The target is an RNA-binding protein from Betaproteobacteria.

Target sequence: MLNLSSDERRALRARTHSLHPVVSISHRGLCESVVKEIDASLASHGLIKIRVYHDDREVREDFLLTLCEQLDAAPVQHIGKLLVIWRPTAEKSAQAARSRPVDRRSSKRSYQSSSER

Starting minibinder sequence: GIKAYLKDENIAVIDIDGEEIELTKSDDDNFKGYFKNDEIEVAFQEEDGLFVMEYRDQIYYFTYERDGKKIILTQ

Modelled complex:
Amino acid sequence: MLNLSSDERRALRARTHSLHPVVSISHRGLCESVVKEIDASLASHGLIKIRVYHDDREVREDFLLTLCEQLDAAPVQHIGKLLVIWRPTAEKSAQAARSRPVDRRSSKRSYQSSSER
Amino acid sequence: GIKAYLKDENIAVIDIDGEEIELTKSDDDNFKGYFKNDEIEVAFQEEDGLFVMEYRDQIYYFTYERDGKKIILTQ
């Protein structure tokens, strides 16, 4: 599990408003296929929002922590039935190291971010 | 934007398109009510000196002020 400083977590949270959930966790929970899909989404987007179809907050919190432990991700937010997790991508790390201004108004990620509207 | 406040721990009020909608706490951290003929669901949670709200997959962060049992939210 990655550990975030308060400032890092705050910066990531500022980016979550208009993300669309990229993966859902059904009432069946964290089966192997769902965990693999979440891992692939982290590798592609870095910061992802997950919709959880489970009413019990303690169960959703357990999913959050389990995912972050297994996938070496950081927990960013748990509000309602949404989880937000983060892991640096190799492309974004390399891009930041070269420090070329990115023309991404929203940091390109999900299409529902401000990329088009 | 969305304007919101909490009347108390069990009742939230949200202004959508100039219409105030009263939401009643349901199970967990969620509040439910109706806008026109559609049920709406909103989550509220106090965290790190802010109130966090979730509505239709969007996440909002508010500063807040307590006025008795009422909590006034400011974006």
């Amino acid at each position: 599990m990655l550990n975030l400083s308060s400032d890092e977590r705050r910066a990531l949270r500022a980016r979550t408003h208009s993300l669309h959930p990229v993966v859902s966790i059904s009432h069946r929970g964290l089966c192997e296929s769902v965990v693999k899909e979440i891992d692939a989404s982290l590798a592609s987007h870095g910061l992802i929002k997950i919709r959880v179809y489970h009413d019990d907050r303690e169960v959703r919190e357990d999913f959050l922590l389990t995912l972050c432990e297994q996938l070496d991700a950081a927990p960013v937010q748990h509000i309602g039935k949404l989880l937000v997790i983060w892991r640096p991508t190799a492309e974004k790390s390399a891009q930041a190291a070269r420090s070329r201004p990115v023309d991404r108004r929203s940091s390109k990620r999900s299409y529902q971010s401000s990329s088009e509207r | 934007g969305i304007k919101a406040y909490l009347k108390d721990e069990n009742i939230a009020v949200i202004d959508i398109d100039g219409e105030e909608i009263e939401l009643t706490k349901s199970d967990d951290d969620n509040f439910k009510g109706y806008f026109k003929n559609d049920e709406i669901e909103v989550a509220f949670q106090e965290e790190d000196g802010l109130f966090v709200m979730e509505y239709r997959d969007q996440i909002y962060y508010f500063t807040y002020e307590r006025d008795g049992k009422k909590i006034i939210l400011t974006q």

All structures and effects on binding here are computed, not measured, and reflect how a structure prediction model rates the interface.

Q: What happens with glutamate in place of the binder's Asp48 and valine in place of its Glu54?

A: The predicted effect is negative. Loop position 48 keeps its salt bridge to target Arg13. On strand 6, valine still touches target Ile79 but gives up Leu82 and the salt bridge to Arg51. Binder Asp29 also loses its salt bridges, so the cost may be spread out.

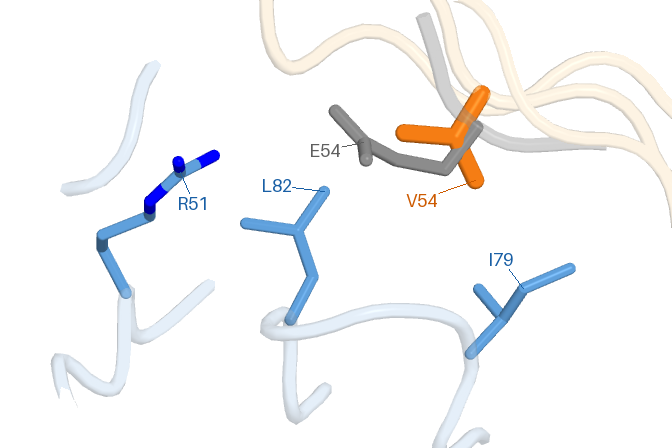
Valine in place of Glu54, with the old side chain gray, the new one orange, and target Arg51, Ile79 and Leu82 blue. The close-ups each come from a single predicted structure, whose polar contacts are dashed; only those that persist from model to model count as bonds in the text.

Q: What about alanine in place of Gln58 and serine in place of Tyr61, on binder strand 7?

A: The predicted effect is neutral, and the baseline stays. Alanine only grazes target His17, while serine loses tyrosine's contacts with target Arg13 and Gln77. The contacts do not explain why this costs so little.

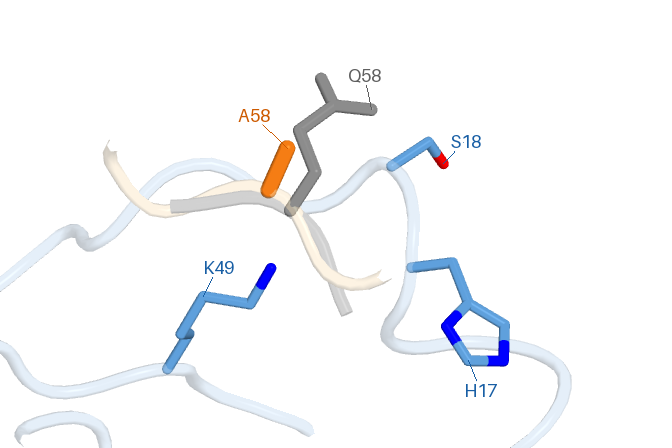
Alanine in place of Gln58, near target His17, Ser18 and Lys49.

Q: How does the binder fare with glutamate in place of Met53, arginine in place of Asp57 and glycine in place of Ile59?

A: It is far inferior by the score and has no reliable pose. Asp57 pairs with target Arg51, which arginine would likely repel. Glycine removes a side chain resting on target Lys49, Ile79 and Leu82, while Met53 hardly meets the target. No mutation can be blamed individually.

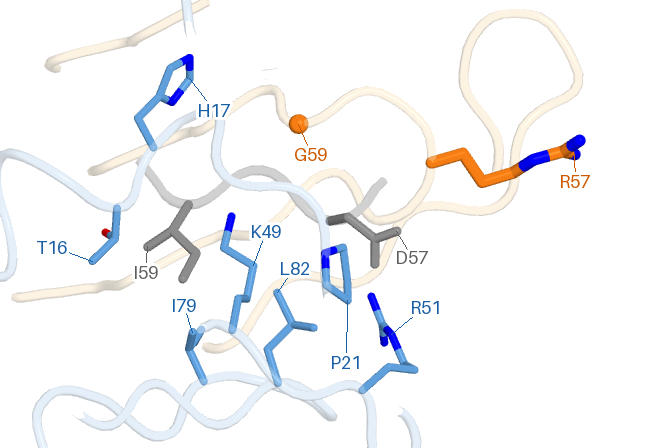
Glycine in place of Ile59 and arginine in place of Asp57, overlaid on the baseline pose by target His17, Lys49, Arg51 and Ile79.

Q: What follows from serine in place of binder Ile59 and leucine in place of Tyr61?

A: The variant is about level by the score and is not kept. The binder shifts, and both new residues touch target His17, though position 59 loses its backbone hydrogen bonds there. New packing by binder Glu47 and Asp48 may compensate.

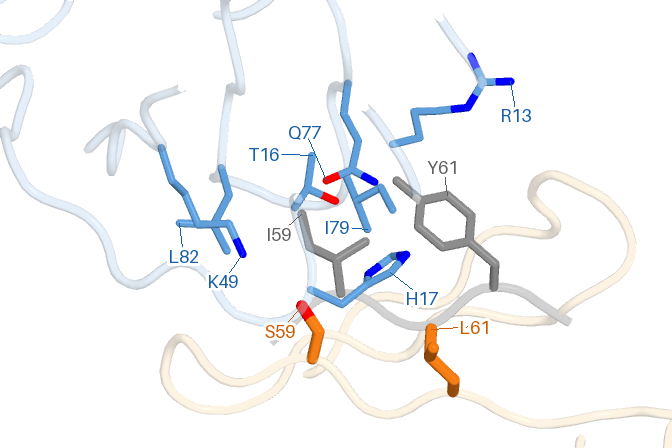
Serine in place of Ile59 and leucine in place of Tyr61, near target Arg13, His17, Gln77 and Ile79.

Q: What do arginine in place of binder Glu47 and leucine in place of Glu54 do?

A: Their predicted effect is negative. On strand 5, Glu47 forms salt bridges with target Arg9 and Arg13, whereas arginine brings a like charge beside Arg13. Leucine preserves the packing at position 54 but cannot pair with target Arg51. A poorer charge match is a plausible cause.

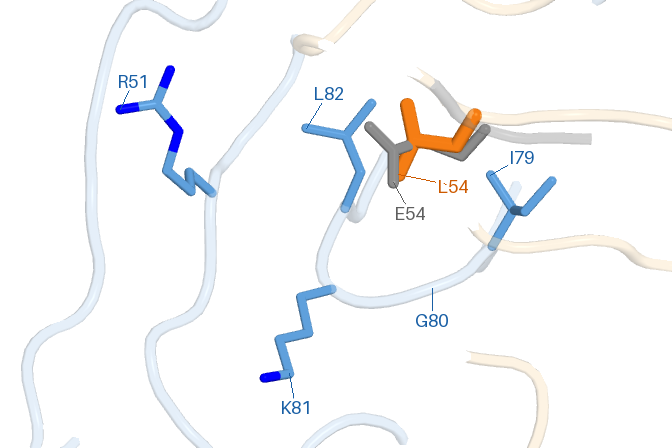
Leucine in place of Glu54, near target Arg51, Ile79 and Leu82.

Q: And phenylalanine in place of binder Gln58?

A: This variant is superior by the score and becomes the baseline. Glutamine lies against target His17, and phenylalanine reaches Ser18 as well, probably because a flat ring covers more of that loop. Binder Tyr61 also gains packing against target Gln77, although Asp29 loses its salt bridge to target Arg60.

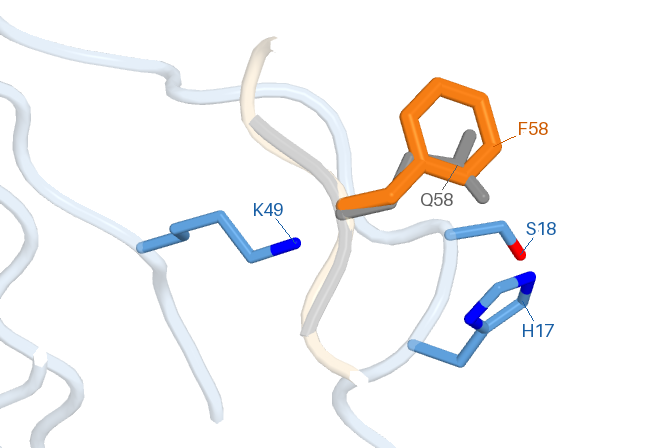
Phenylalanine in place of Gln58, near target His17, Ser18 and Lys49.

Q: What comes of tyrosine in place of binder Phe58 with arginine in place of Ile59?

A: The predicted effect is strongly negative, and the binder cannot be placed with confidence. Arginine may be ill suited to a site lined by the target's nonpolar Ile79 and Leu82 and positive Lys49, but tyrosine could contribute too.

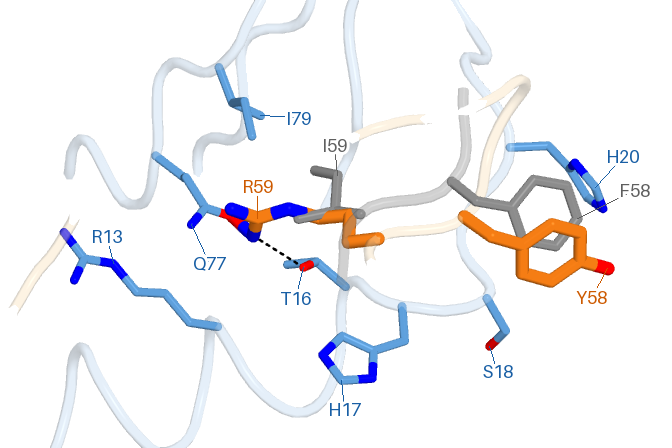
Arginine in place of Ile59 and tyrosine in place of Phe58, near target His17, Ser18 and Ile79.

Q: What if the binder has proline in place of Ala4 and phenylalanine in place of Leu6?

A: The predicted effect is positive, and both mutations carry forward. Neither position, in a loop and strand 1 respectively, has a lasting target contact before or after. The contacts offer no explanation, though an effect on the binder's own fold is possible.

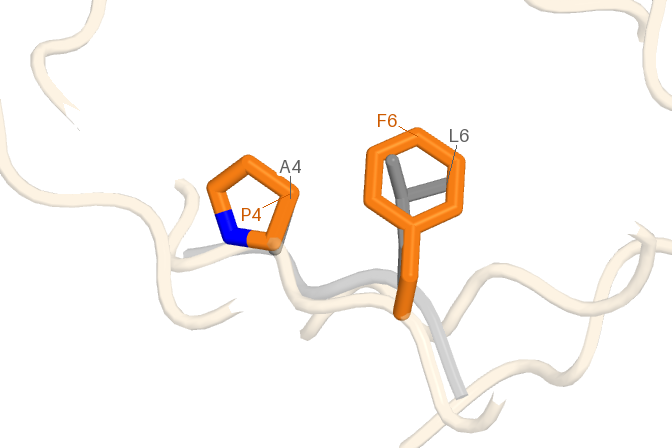
Proline in place of Ala4 and phenylalanine in place of Leu6, with no target residue close enough to draw.

Q: How does serine in place of Asp8, on binder strand 1, compare?

A: It is inferior by the score. Neither residue holds a target contact, but the interface changes elsewhere. Binder Glu41 gains contacts with target Ile79 and Gly80, while binder Ala43 loses its packing and Gln45 its hydrogen bonds. How the mutation causes this is unclear.

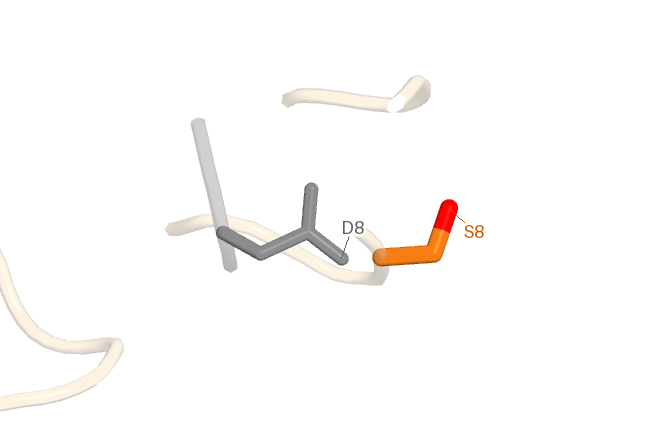
Serine in place of Asp8, with the old binder overlaid on the new pose and no target residue nearby.

Q: What does alanine in place of Tyr60, on binder strand 7, do?

A: The predicted effect is strongly negative, with no dependable pose. Tyr60 rests against target His17, and its ring may support both that contact and the strand's position in a way a methyl group cannot.

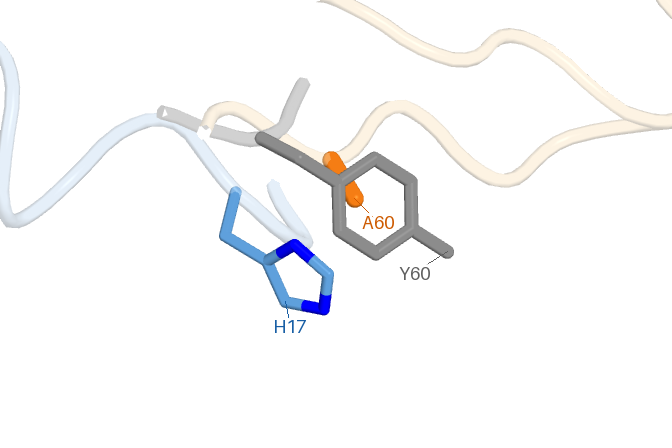
Alanine in place of Tyr60, overlaid on the baseline pose by target His17.

Q: What about combining serine in place of binder Asp8, isoleucine in place of Glu39 and leucine in place of Gln45?

A: The combination is superior by the score and becomes the baseline. Positions 8 and 39 make no steady target contact. On strand 5, leucine only brushes target Arg57, His78 and Ile79, giving up glutamine's hydrogen bonds. Meanwhile binder Asp28 settles against target Arg57, and Asp29 regains a hydrogen bond to the backbone of target Gly80. Ser8 alone is unfavorable, so the gain presumably involves one or both of its companions.

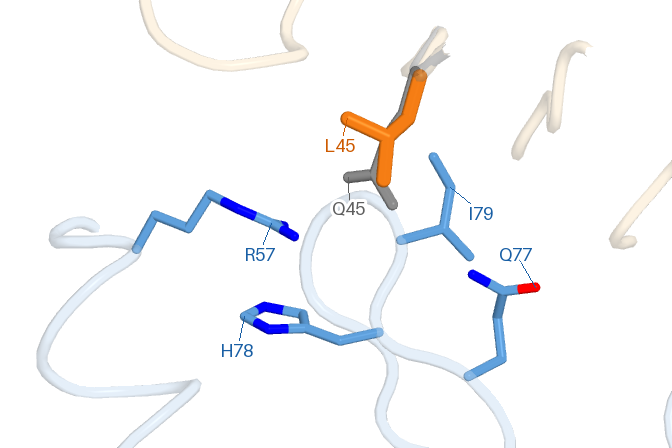
Leucine in place of Gln45, near target Arg57, His78 and Ile79.

Q: What happens with leucine in place of Ala43, on binder strand 5?

A: The variant is far inferior by the score, and its placement is uncertain. Alanine sits against target Ile79, where there is probably too little room for a larger side chain.

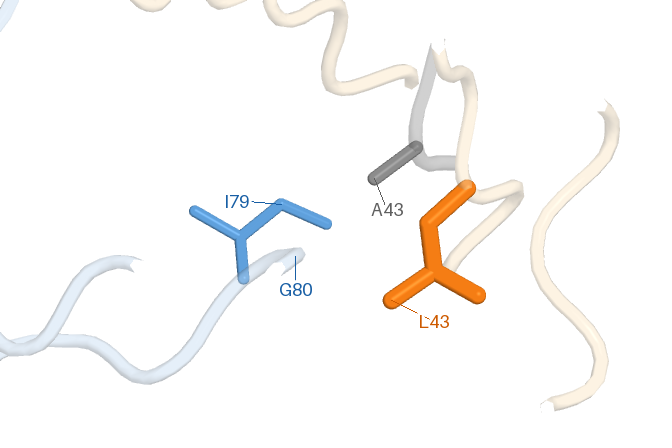
Leucine in place of Ala43, overlaid on the baseline pose by target Ile79 and Gly80.

Q: How do glutamate in place of binder Asp29 and tyrosine in place of Phe58 fare?

A: The predicted effect is negative. Tyrosine keeps the contacts with target His17 and Ser18, but the longer acid at loop position 29 loses target Arg57 and Gly80. Binder Asp27 pairs with that arginine instead. The altered loop is a plausible cause, though neither mutation is tested alone.

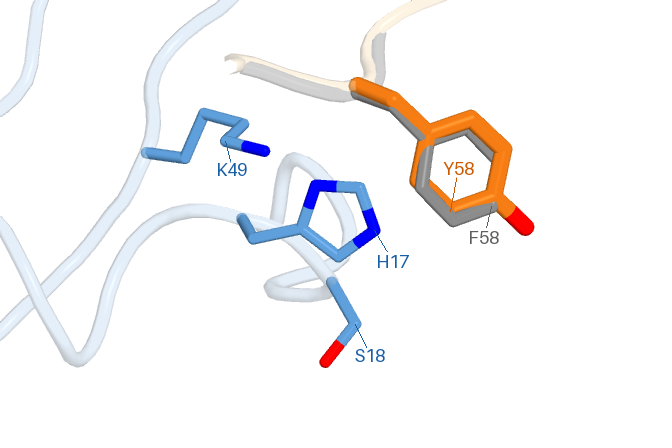
Tyrosine in place of Phe58, near target His17, Ser18 and Lys49.

Q: And tryptophan in place of Val52, on binder strand 6?

A: By the score it is far inferior, and no convincing pose emerges. Valine fits against target Gln77 and Ile79, and the bulky indole likely crowds that spot.

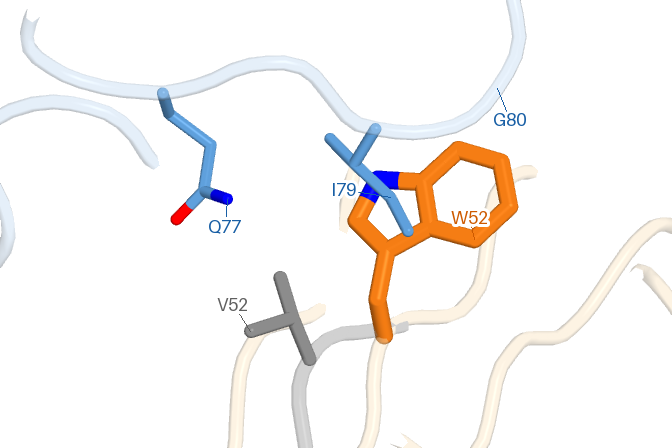
Tryptophan in place of Val52, overlaid on the baseline pose by target Gln77, Ile79 and Gly80.

Q: What results from isoleucine in place of binder Asp28 and asparagine in place of Asp29?

A: The predicted effect is strongly negative, leaving the pose unresolved. Both aspartates meet target Arg57, Asp29 through a salt bridge. Removing their charges probably deprives this loop of its attraction to the arginine.

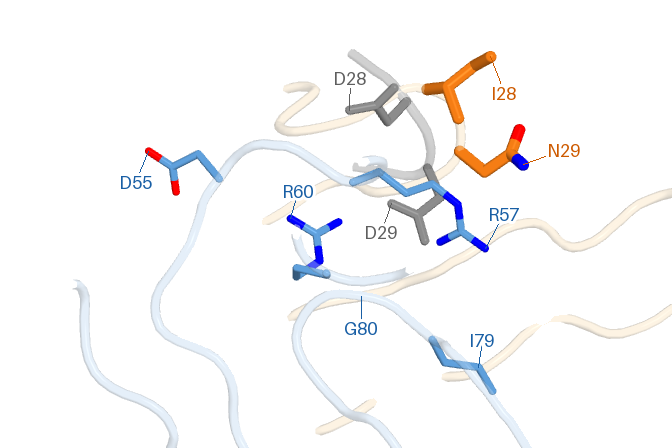
Isoleucine in place of Asp28 and asparagine in place of Asp29, near target Arg57, Arg60 and Gly80.

Q: What does leucine in place of binder Ile59 do?

A: It leaves the design far inferior by the score. The backbone hydrogen bonds to target His17 survive, as does packing with Lys49 and Leu82, but contact with Ile79 goes. Binder Asp57 also loses target Leu82. Side-chain shape may matter here, yet the earlier neutral variant with Ser59 and Leu61 also lacks that Ile79 contact, so its loss is not a full explanation.

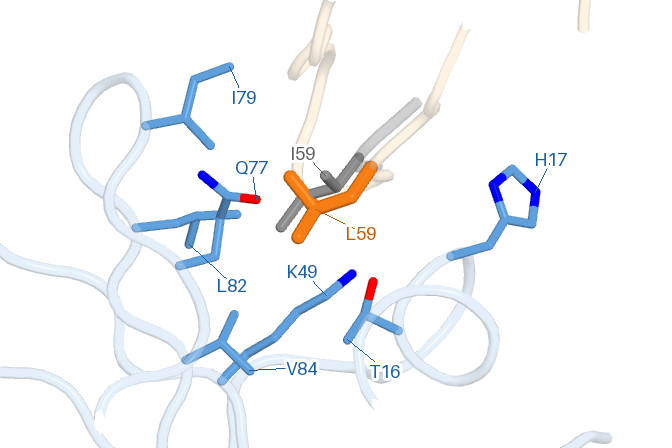
Leucine in place of Ile59, near target His17, Lys49, Ile79 and Leu82.

Q: What about glutamine in place of binder Glu47 with arginine in place of Val52?

A: The predicted effect is strongly negative, with no trustworthy pose. Glutamine lacks the charge that pairs with target Arg9 and Arg13, and arginine puts a long, charged chain where valine meets target Ile79. Either or both could be responsible.

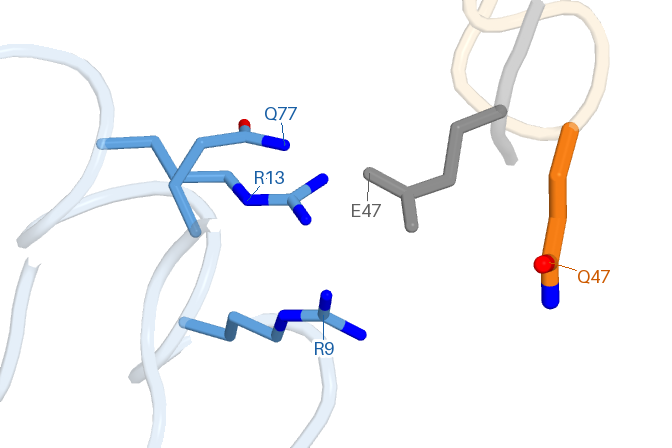
Glutamine in place of Glu47, overlaid on the baseline pose by target Arg9, Arg13 and Gln77.

Q: How does the binder fare with leucine in place of Phe44, glutamate in place of Leu45 and arginine in place of Phe58?

A: It is far inferior by the score. Position 44 has little target contact to lose, and Glu45 gains a salt bridge to target Arg13. However, position 58 lets go of target His17 and Ser18, and binder Asp28, Asp29 and Glu47 lose contacts too. These losses may outweigh the new pairing.

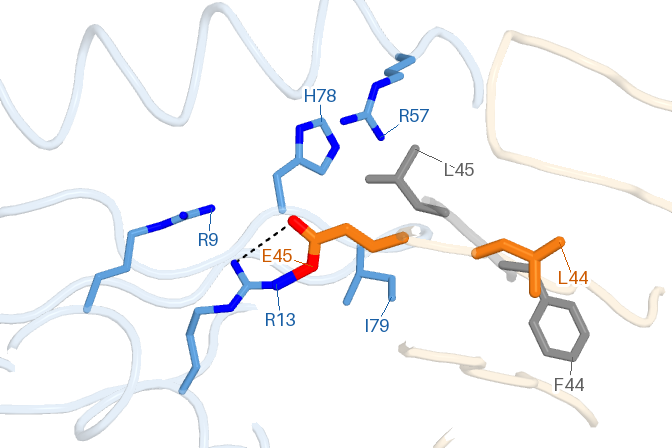
Glutamate in place of Leu45 and leucine in place of Phe44, near target Arg13, Arg57 and Ile79.

The best design overall is far superior to the start by the score and has a confidently predicted interface. It carries Pro4, Phe6, Ser8, Ile39, Leu45 and Phe58.

Final sequence: GIKPYFKSENIAVIDIDGEEIELTKSDDDNFKGYFKNDIIEVAFLEEDGLFVMEYRDFIYYFTYERDGKKIILTQ

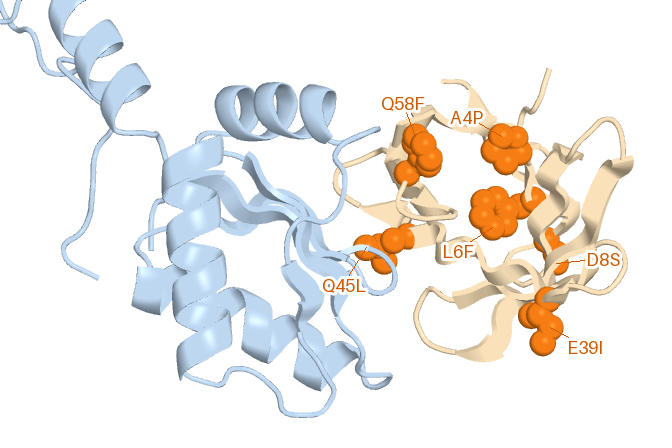
The whole final complex, with the target pale blue, the binder pale orange and side chains that differ from the start as orange spheres.

For this target, the predictions favor acidic binder residues around a closely fitted nonpolar center. Glu47 and Asp48 pair with target Arg9 and Arg13, Asp57 pairs with target Arg51, and Asp28 and Asp29 meet target Arg57. Around target Ile79 and Leu82, they favor the binder's compact Ala43 and Val52, along with Glu54 and isoleucine rather than leucine at 59. Beside target His17, they favor the binder's aromatic Phe58 and Tyr60, flanking the backbone hydrogen bonds of Ile59.

The predictions argue against bulk at binder positions 43 and 52 and against removing the ring at 60. They also disfavor variants that neutralize the interface acids or add arginine to the binding face, although that evidence comes from combined mutations.